# Variants of a helical minibinder against SufA

The starting design was a 67-residue minibinder whose two helices lay against the bacterial iron-sulfur cluster assembly protein SufA, with helix 1 supplying most of the interface. All structures and effects on binding described here were computed, and none was measured in a laboratory.

Target sequence: MDMHSGTFNPQDFAWQGLTLTPAAAIHIRELVAKQPGMVGVRLGVKQTGCAGFGYVLDSVSEPDKDDLLFEHDGAKLFVPLQAMPFIDGTEVDFVREGLNQIFKFHNPKAQNECGCGESFGV

Starting binder sequence: SPEIESEIVILKHALAHHRRFKARFDRFEREEGGRMSPGEKRELARLKASNARMAYKFRVFLEALLQ

Here is the predicted structure of the unmutated complex.
Amino acid sequence: MDMHSGTFNPQDFAWQGLTLTPAAAIHIRELVAKQPGMVGVRLGVKQTGCAGFGYVLDSVSEPDKDDLLFEHDGAKLFVPLQAMPFIDGTEVDFVREGLNQIFKFHNPKAQNECGCGESFGV
Amino acid sequence: SPEIESEIVILKHALAHHRRFKARFDRFEREEGGRMSPGEKRELARLKASNARMAYKFRVFLEALLQ
Repeated sequence: MDMHSGTFNPQDFAWQGLTLTPAAAIHIRELVAKQPGMVGVRLGVKQTGCAGFGYVLDSVSEPDKDDLLFEHDGAKLFVPLQAMPFIDGTEVDFVREGLNQIFKFHNPKAQNECGCGESFGV
Repeated sequence: SPEIESEIVILKHALAHHRRFKARFDRFEREEGGRMSPGEKRELARLKASNARMAYKFRVFLEALLQ
């Protein structure tokens, strides 16, 4: 009964985690089915030249031992530990945008996003 | 290289984040600790230890890149 107190909620101090929409999970599973050795995708961050940060999405065959794993509907999303302060709580979507089908990232921590949604401040 | 420089920046931010979280834990414990159950105190200690391990890992990662 360690959680009965109204004063302390460990969720206030824990990572929320990342999620996948059903569309994103389906597309990741399709990618995994097509590539021998692939087990999922990895979402990280990089510094951009606009004094901001951008998303980096890569295929994963050999997960790093320090990566976090978020699994939804049979799709695996790996995240480097150092990326979590930037992207915790992000929902990964897969959408049609014009004639293209692309991953989109809905990040509650993002500030001052460019209009394309590819870079953000924190 | 640009990739290494980007990773250094990311690690410095991540390290700073966990240092700020240490300050949050210390403040919460100071202000609320007298009203916490023994179970809540144990869970807070676990979270503090996990945060400290994260900060240590990022320091090690950063040092490896700066060699």

Early in helix 1, binder S6 and E7 formed hydrogen bonds to the target's Q47 backbone and Q82, respectively, while binder I10 and H13 met target F53 and F86. Farther along, binder H17 and H18 lay against target W15, and binder F21, R24, F25 and F28 gathered around target F13. The connecting loop and helix 2 covered target F8, P10, L81 and D66.

Each variant carried mutations in the binder and was compared with the parent sequence, meaning the best design up to that point.

## H13P

H13, in helix 1, rested against the rings of target F53 and F86. Its replacement by proline caused a large predicted loss, and no reliable binding pose was obtained. Proline lacks a backbone amide hydrogen, so it probably disturbed the helix in addition to removing the histidine ring.

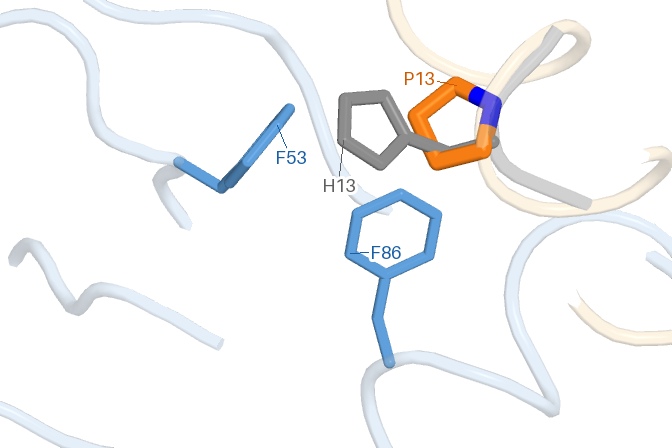
H13P laid onto the parent pose, with the old side chain in gray, the new one in orange and target F53 and F86 in blue. Each close-up shows one of several predicted models, with close polar atoms joined by dashes; the text follows the consensus of the predictions, so the two can differ.

## R24W

Tryptophan replaced R24, a helix 1 residue lying alongside target F13. The variant was far inferior by the score and could not be placed confidently on the target. A rigid indole may not have fitted where the flexible, charged arginine did.

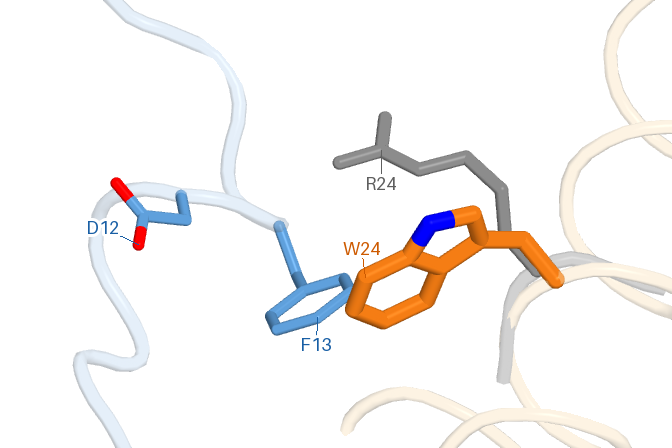
R24W superimposed on the parent pose near target D12 and F13.

## A14L/F25D

Both mutations lay in helix 1, where A14 touched target Q82 and F25 touched target F13. Predicted affinity fell sharply, leaving the arrangement of the complex uncertain. Leucine may have crowded a close approach, or aspartate may have put charge into an aromatic cluster, but the two effects were not separated.

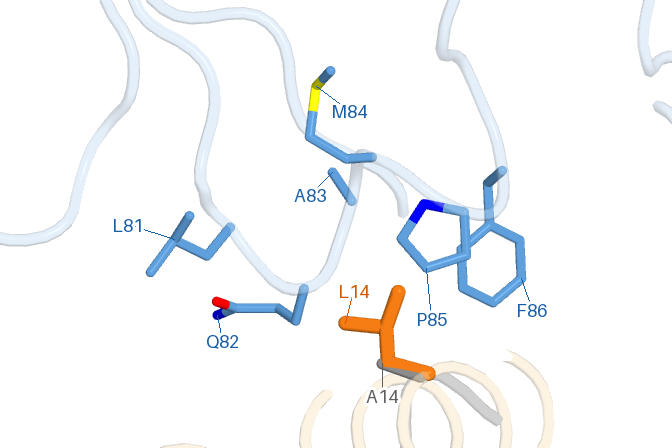
A14L laid onto the parent pose beside target residues L81 through F86.

## I10E/R42N

I10 of helix 1 was nestled among target V45, K46, F53, Q82 and F86, whereas R42 of helix 2 had no consistent target partner. Together the mutations produced a large predicted loss, with no dependable pose. Burying a carboxylate in a largely nonpolar pocket was the likelier cause, although R42N could not be excluded.

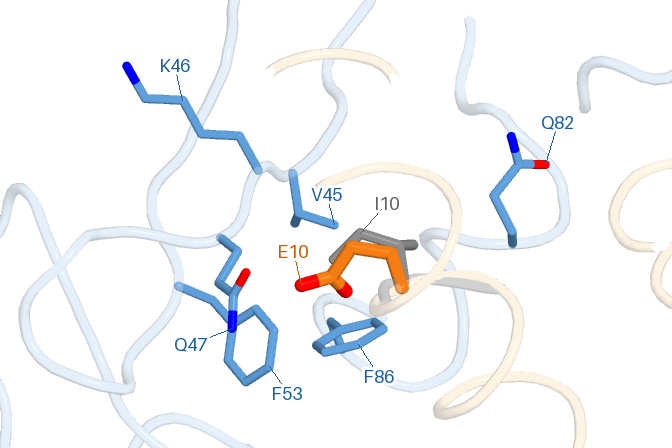
I10E overlaid on the parent pose among target V45, K46, Q47, F53, Q82 and F86.

## H17L

Leucine was substituted for H17, which met target W15 and P85 from the middle of helix 1. Predicted affinity fell steeply. No trustworthy complex emerged, suggesting that hydrophobicity alone could not stand in for the flat, polar imidazole.

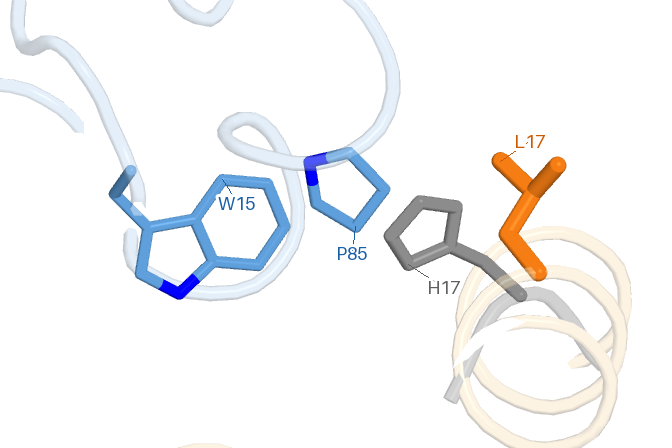
H17L with target W15 and P85.

## S6Y

S6, near the start of helix 1, was hydrogen-bonded to the backbone of target Q47. With tyrosine there, the design was far inferior by the score, and its placement was unresolved. Tyrosine carries its hydroxyl much farther from the helix and probably could not reproduce the short-range bond.

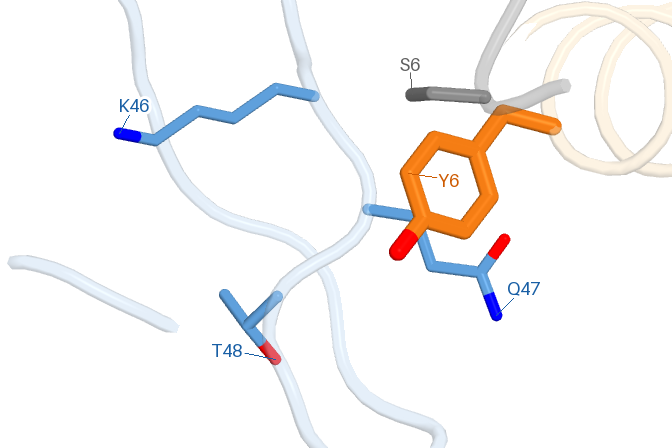
S6Y beside target K46, Q47 and T48.

## F25M/E40D

F25 in helix 1 contacted target F13, and E40 in helix 2 contacted target F8. Changing them to methionine and aspartate gave a predicted gain, and this variant became the parent sequence.

Both new residues kept those partners. Elsewhere, binder R24 acquired a hydrogen bond to the backbone of target D12, while binder F61 loosened its contact with target D66. A flexible nonpolar chain and a shorter acid may have let the target's N-terminal segment settle more favorably, though neither mutation could be credited alone.

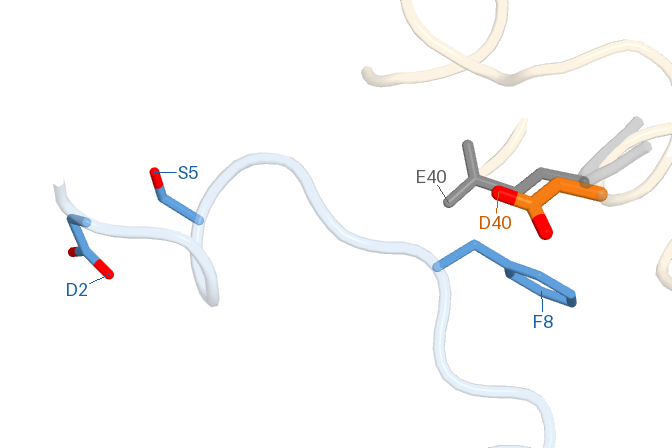
E40D with target D2, S5 and F8.

## E43L

E43 of helix 2, which bordered target F8 and P10, was changed to leucine. A large predicted loss followed, and the binding mode was no longer well defined. The nonpolar neighbors did not explain this result, although glutamate may have suited a partly exposed edge.

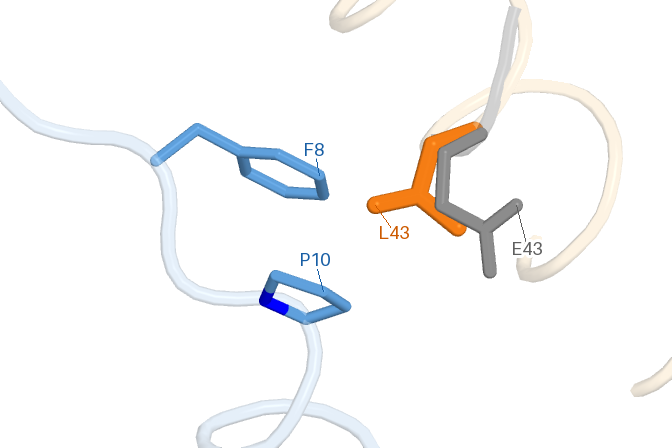
E43L laid onto the parent pose next to target F8 and P10.

## F61H

Histidine replaced F61, which lay late in helix 2 and by now only grazed target D66. Predicted affinity rose, and the mutation was carried forward. H61 made no persistent target contact, so no new interaction accounted for the gain. A smaller, more polar ring was perhaps better suited to this peripheral site near an acid.

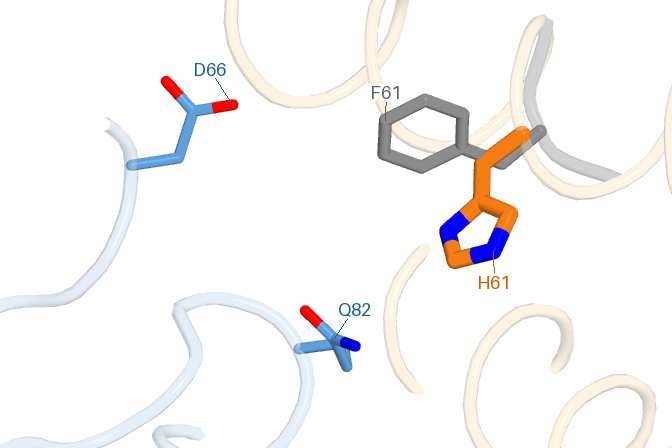
F61H near target D66 and Q82.

## E32Q

E32, at the end of helix 1, had only marginal contact with target T7. Its conversion to glutamine left predicted affinity essentially unchanged, and the parent sequence was retained. Q32 brushed target G6 instead, and the charge at this fringe position appeared to matter little.

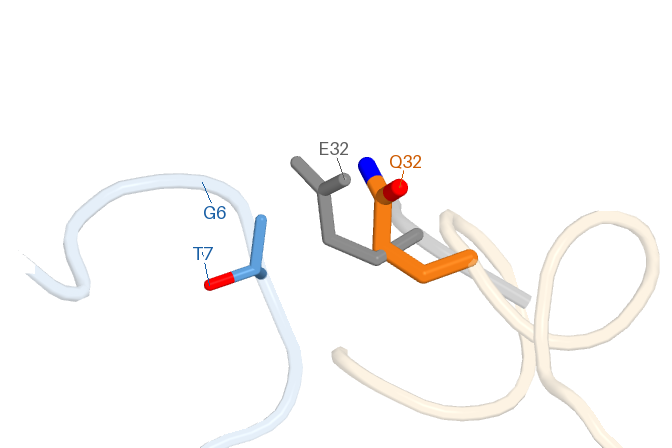
E32Q with target G6 and T7.

## H13D

Aspartate was introduced at H13, the helix 1 residue facing target F53 and F86. This variant was far inferior by the score. D13 still reached F86 but no longer met F53. Taken with H13P, the result suggested that the aromatic pair favored a ring able to span both residues, which a short acid could not do.

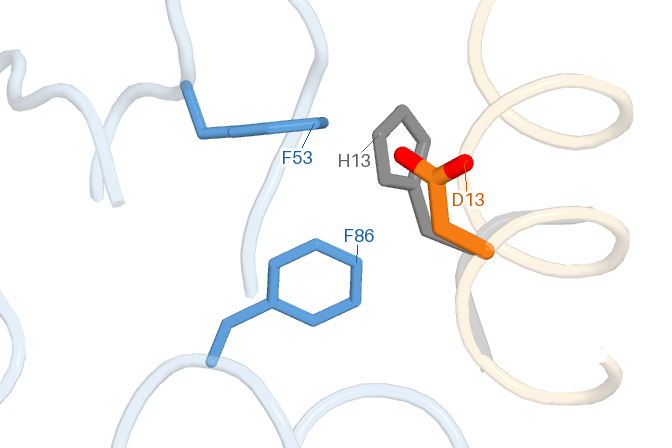
H13D facing target F53 and F86.

## S6A

Alanine removed the hydroxyl of S6, the helix 1 residue bonded to the target Q47 backbone. The predicted loss was large. A6 made only glancing contact with Q47, and binder I10 parted from target F53, although binder L47 gained contact with target P10. Since both a smaller and a larger replacement fared poorly, the serine hydrogen bond probably anchored this end of the helix.

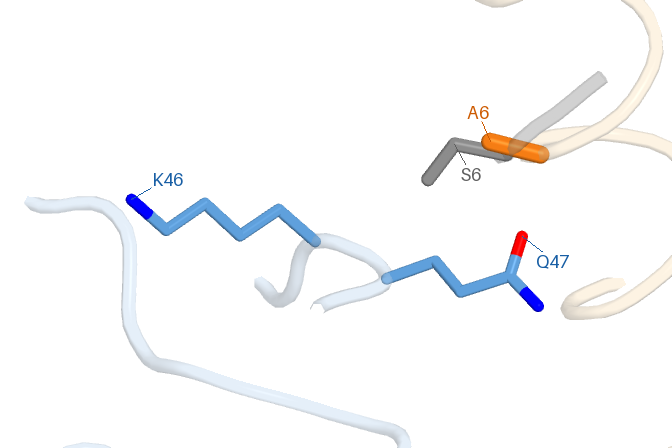
S6A beside target K46 and Q47.

## F21L

F21, one of the helix 1 residues surrounding target F13, was changed to leucine. The variant was superior by the score and became the parent sequence. L21 maintained the F13 contact, while binder L47 engaged target P10 and binder M54 left target L81. The smaller hydrophobic residue may have allowed the target's N-terminal segment to fit more closely against the two helices.

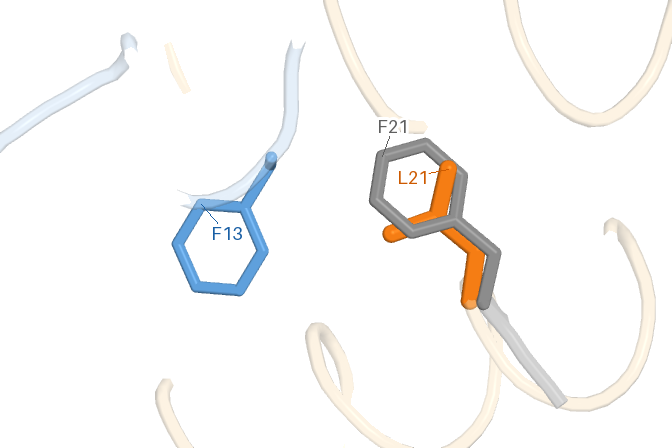
F21L against target F13.

## H17R

Arginine took the place of H17, the helix 1 neighbor of target W15 and P85. Predicted affinity fell by a wide margin.

R17 retained P85, formed a hydrogen bond to its backbone and reached target V122, and binder M54 and K57 gained packing with target L81 and D66, respectively. However, R17 lost W15 and brought its positive charge close to target K109. These costs apparently outweighed the added contacts, consistent with the preference for histidine seen with H17L.

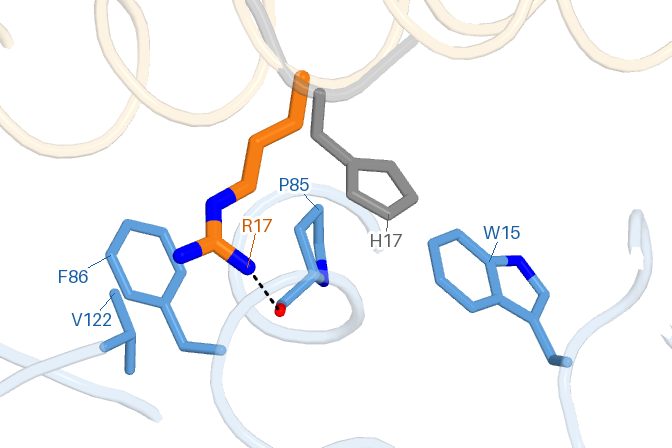
H17R with target W15, P85, F86 and V122.

## I10F

In the parent sequence, I10 of helix 1 sat among target V45, K46, Q82 and F86. Phenylalanine at this position brought a large predicted loss.

F10 contacted only target F53 and F86. Binder S6 and E7 lost their hydrogen bonds, and binder V9 separated from target Q47. New contacts from binder H13 to target V122 and from binder M54 to target L81 did not compensate. The ring probably displaced the start of the helix, implying, with I10E/R42N, that the pocket selected for shape as well as hydrophobicity.

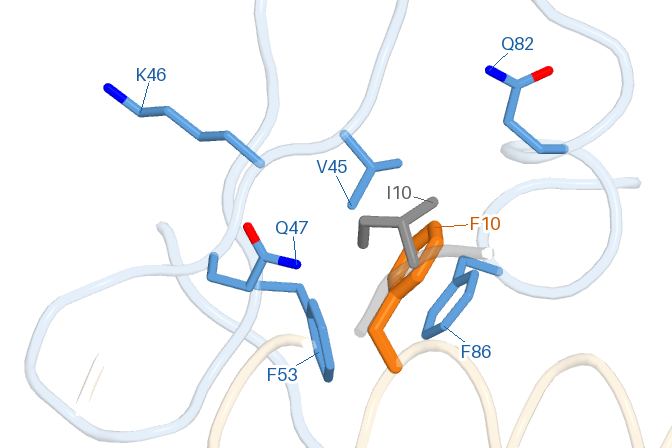
I10F among target V45, K46, Q47, F53, Q82 and F86.

## V9A/F28Y

Within helix 1, V9 lay against target Q47 and F53, and F28 against target F8 and F13. The double variant was comparable by the score and was not carried forward. A9 only skimmed the valine's partners, whereas Y28 preserved the aromatic contacts. Both positions seemed tolerant, although opposing effects could have cancelled.

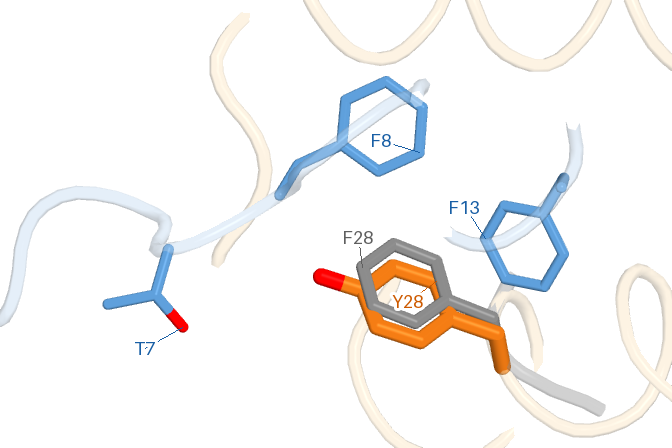
F28Y with target T7, F8 and F13.

## D40F

D40, adjoining target F8 early in helix 2, was replaced by phenylalanine. The result was a steep fall in predicted affinity. F40 touched both target F8 and P10, but binder E43 lost F8, and binder R24 lost its bond to the target D12 backbone. The bulky ring may have competed with its neighbors and shifted the target's N-terminal segment.

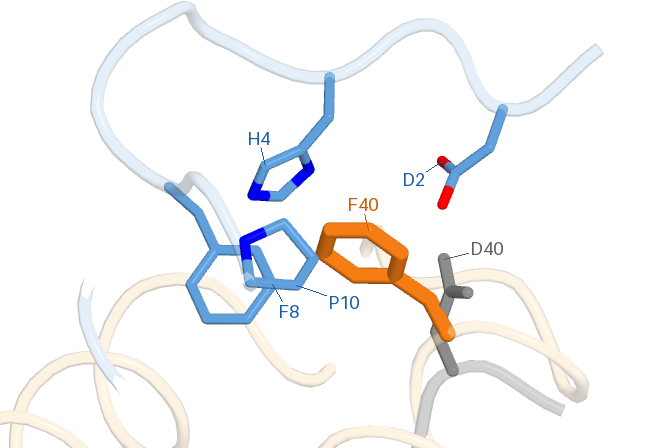
D40F near target D2, H4, F8 and P10.

## M36W/D40I

M36 in the loop and D40 in helix 2 both contacted target F8. With tryptophan and isoleucine in their places, the variant was far inferior by the score. Both new residues still met F8, so the contacts offered no explanation. A preference for an acid at position 40 would agree with D40F, but the added bulk at position 36 could also have been responsible.

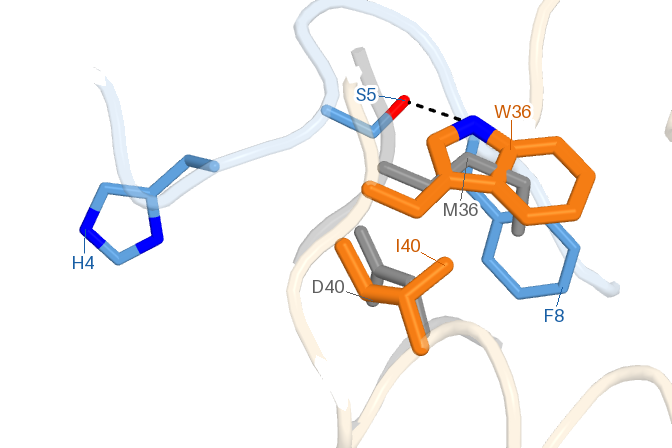
M36W and D40I with target H4, S5 and F8.

## Final design: F21L/F25M/E40D/F61H

The best design overall carried F21L/F25M/E40D/F61H. It was far superior to the starting design by the score, and its interface was predicted with confidence.

Final binder sequence: SPEIESEIVILKHALAHHRRLKARMDRFEREEGGRMSPGDKRELARLKASNARMAYKFRVHLEALLQ

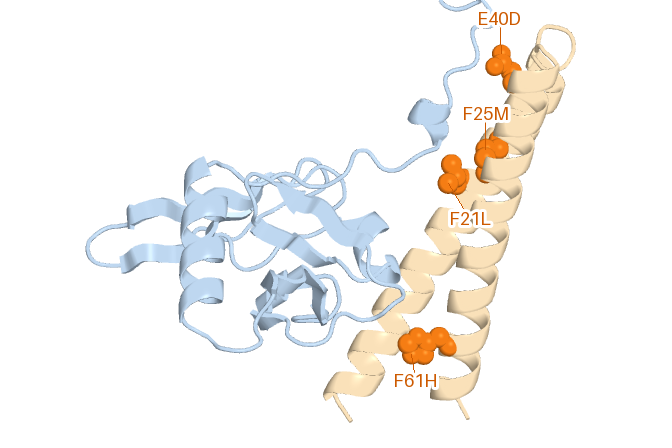
The whole final complex, with the target in pale blue, the binder in pale orange and side chains that differ from the start as orange spheres.

## What the predictions favored against SufA

The predictions favored a precise fit along the first half of helix 1. This comprised serine at position 6 to bond with the target Q47 backbone, a branched aliphatic residue at position 10 for the pocket around target V45 and F86, and histidines at positions 13 and 17 against target F53/F86 and W15/P85. Alanine remained the safer choice at position 14, although it was changed only alongside another mutation.

Around target F13, the favored combination was arginine at binder position 24, leucine and methionine at 21 and 25, and an aromatic residue at 28. Near target F8 and P10, acidic residues at binder positions 40 and 43 fared better than the hydrophobic alternatives tried. At the periphery, histidine was preferred to phenylalanine at position 61.

The predictions disfavored proline within helix 1, acids facing the target's F53/F86 surface, positive charge near target K109, and large aromatic residues at binder positions 6, 10, 24 and 40. Added contacts brought no predicted benefit where they came at the expense of the existing hydrogen bonds to the target backbone.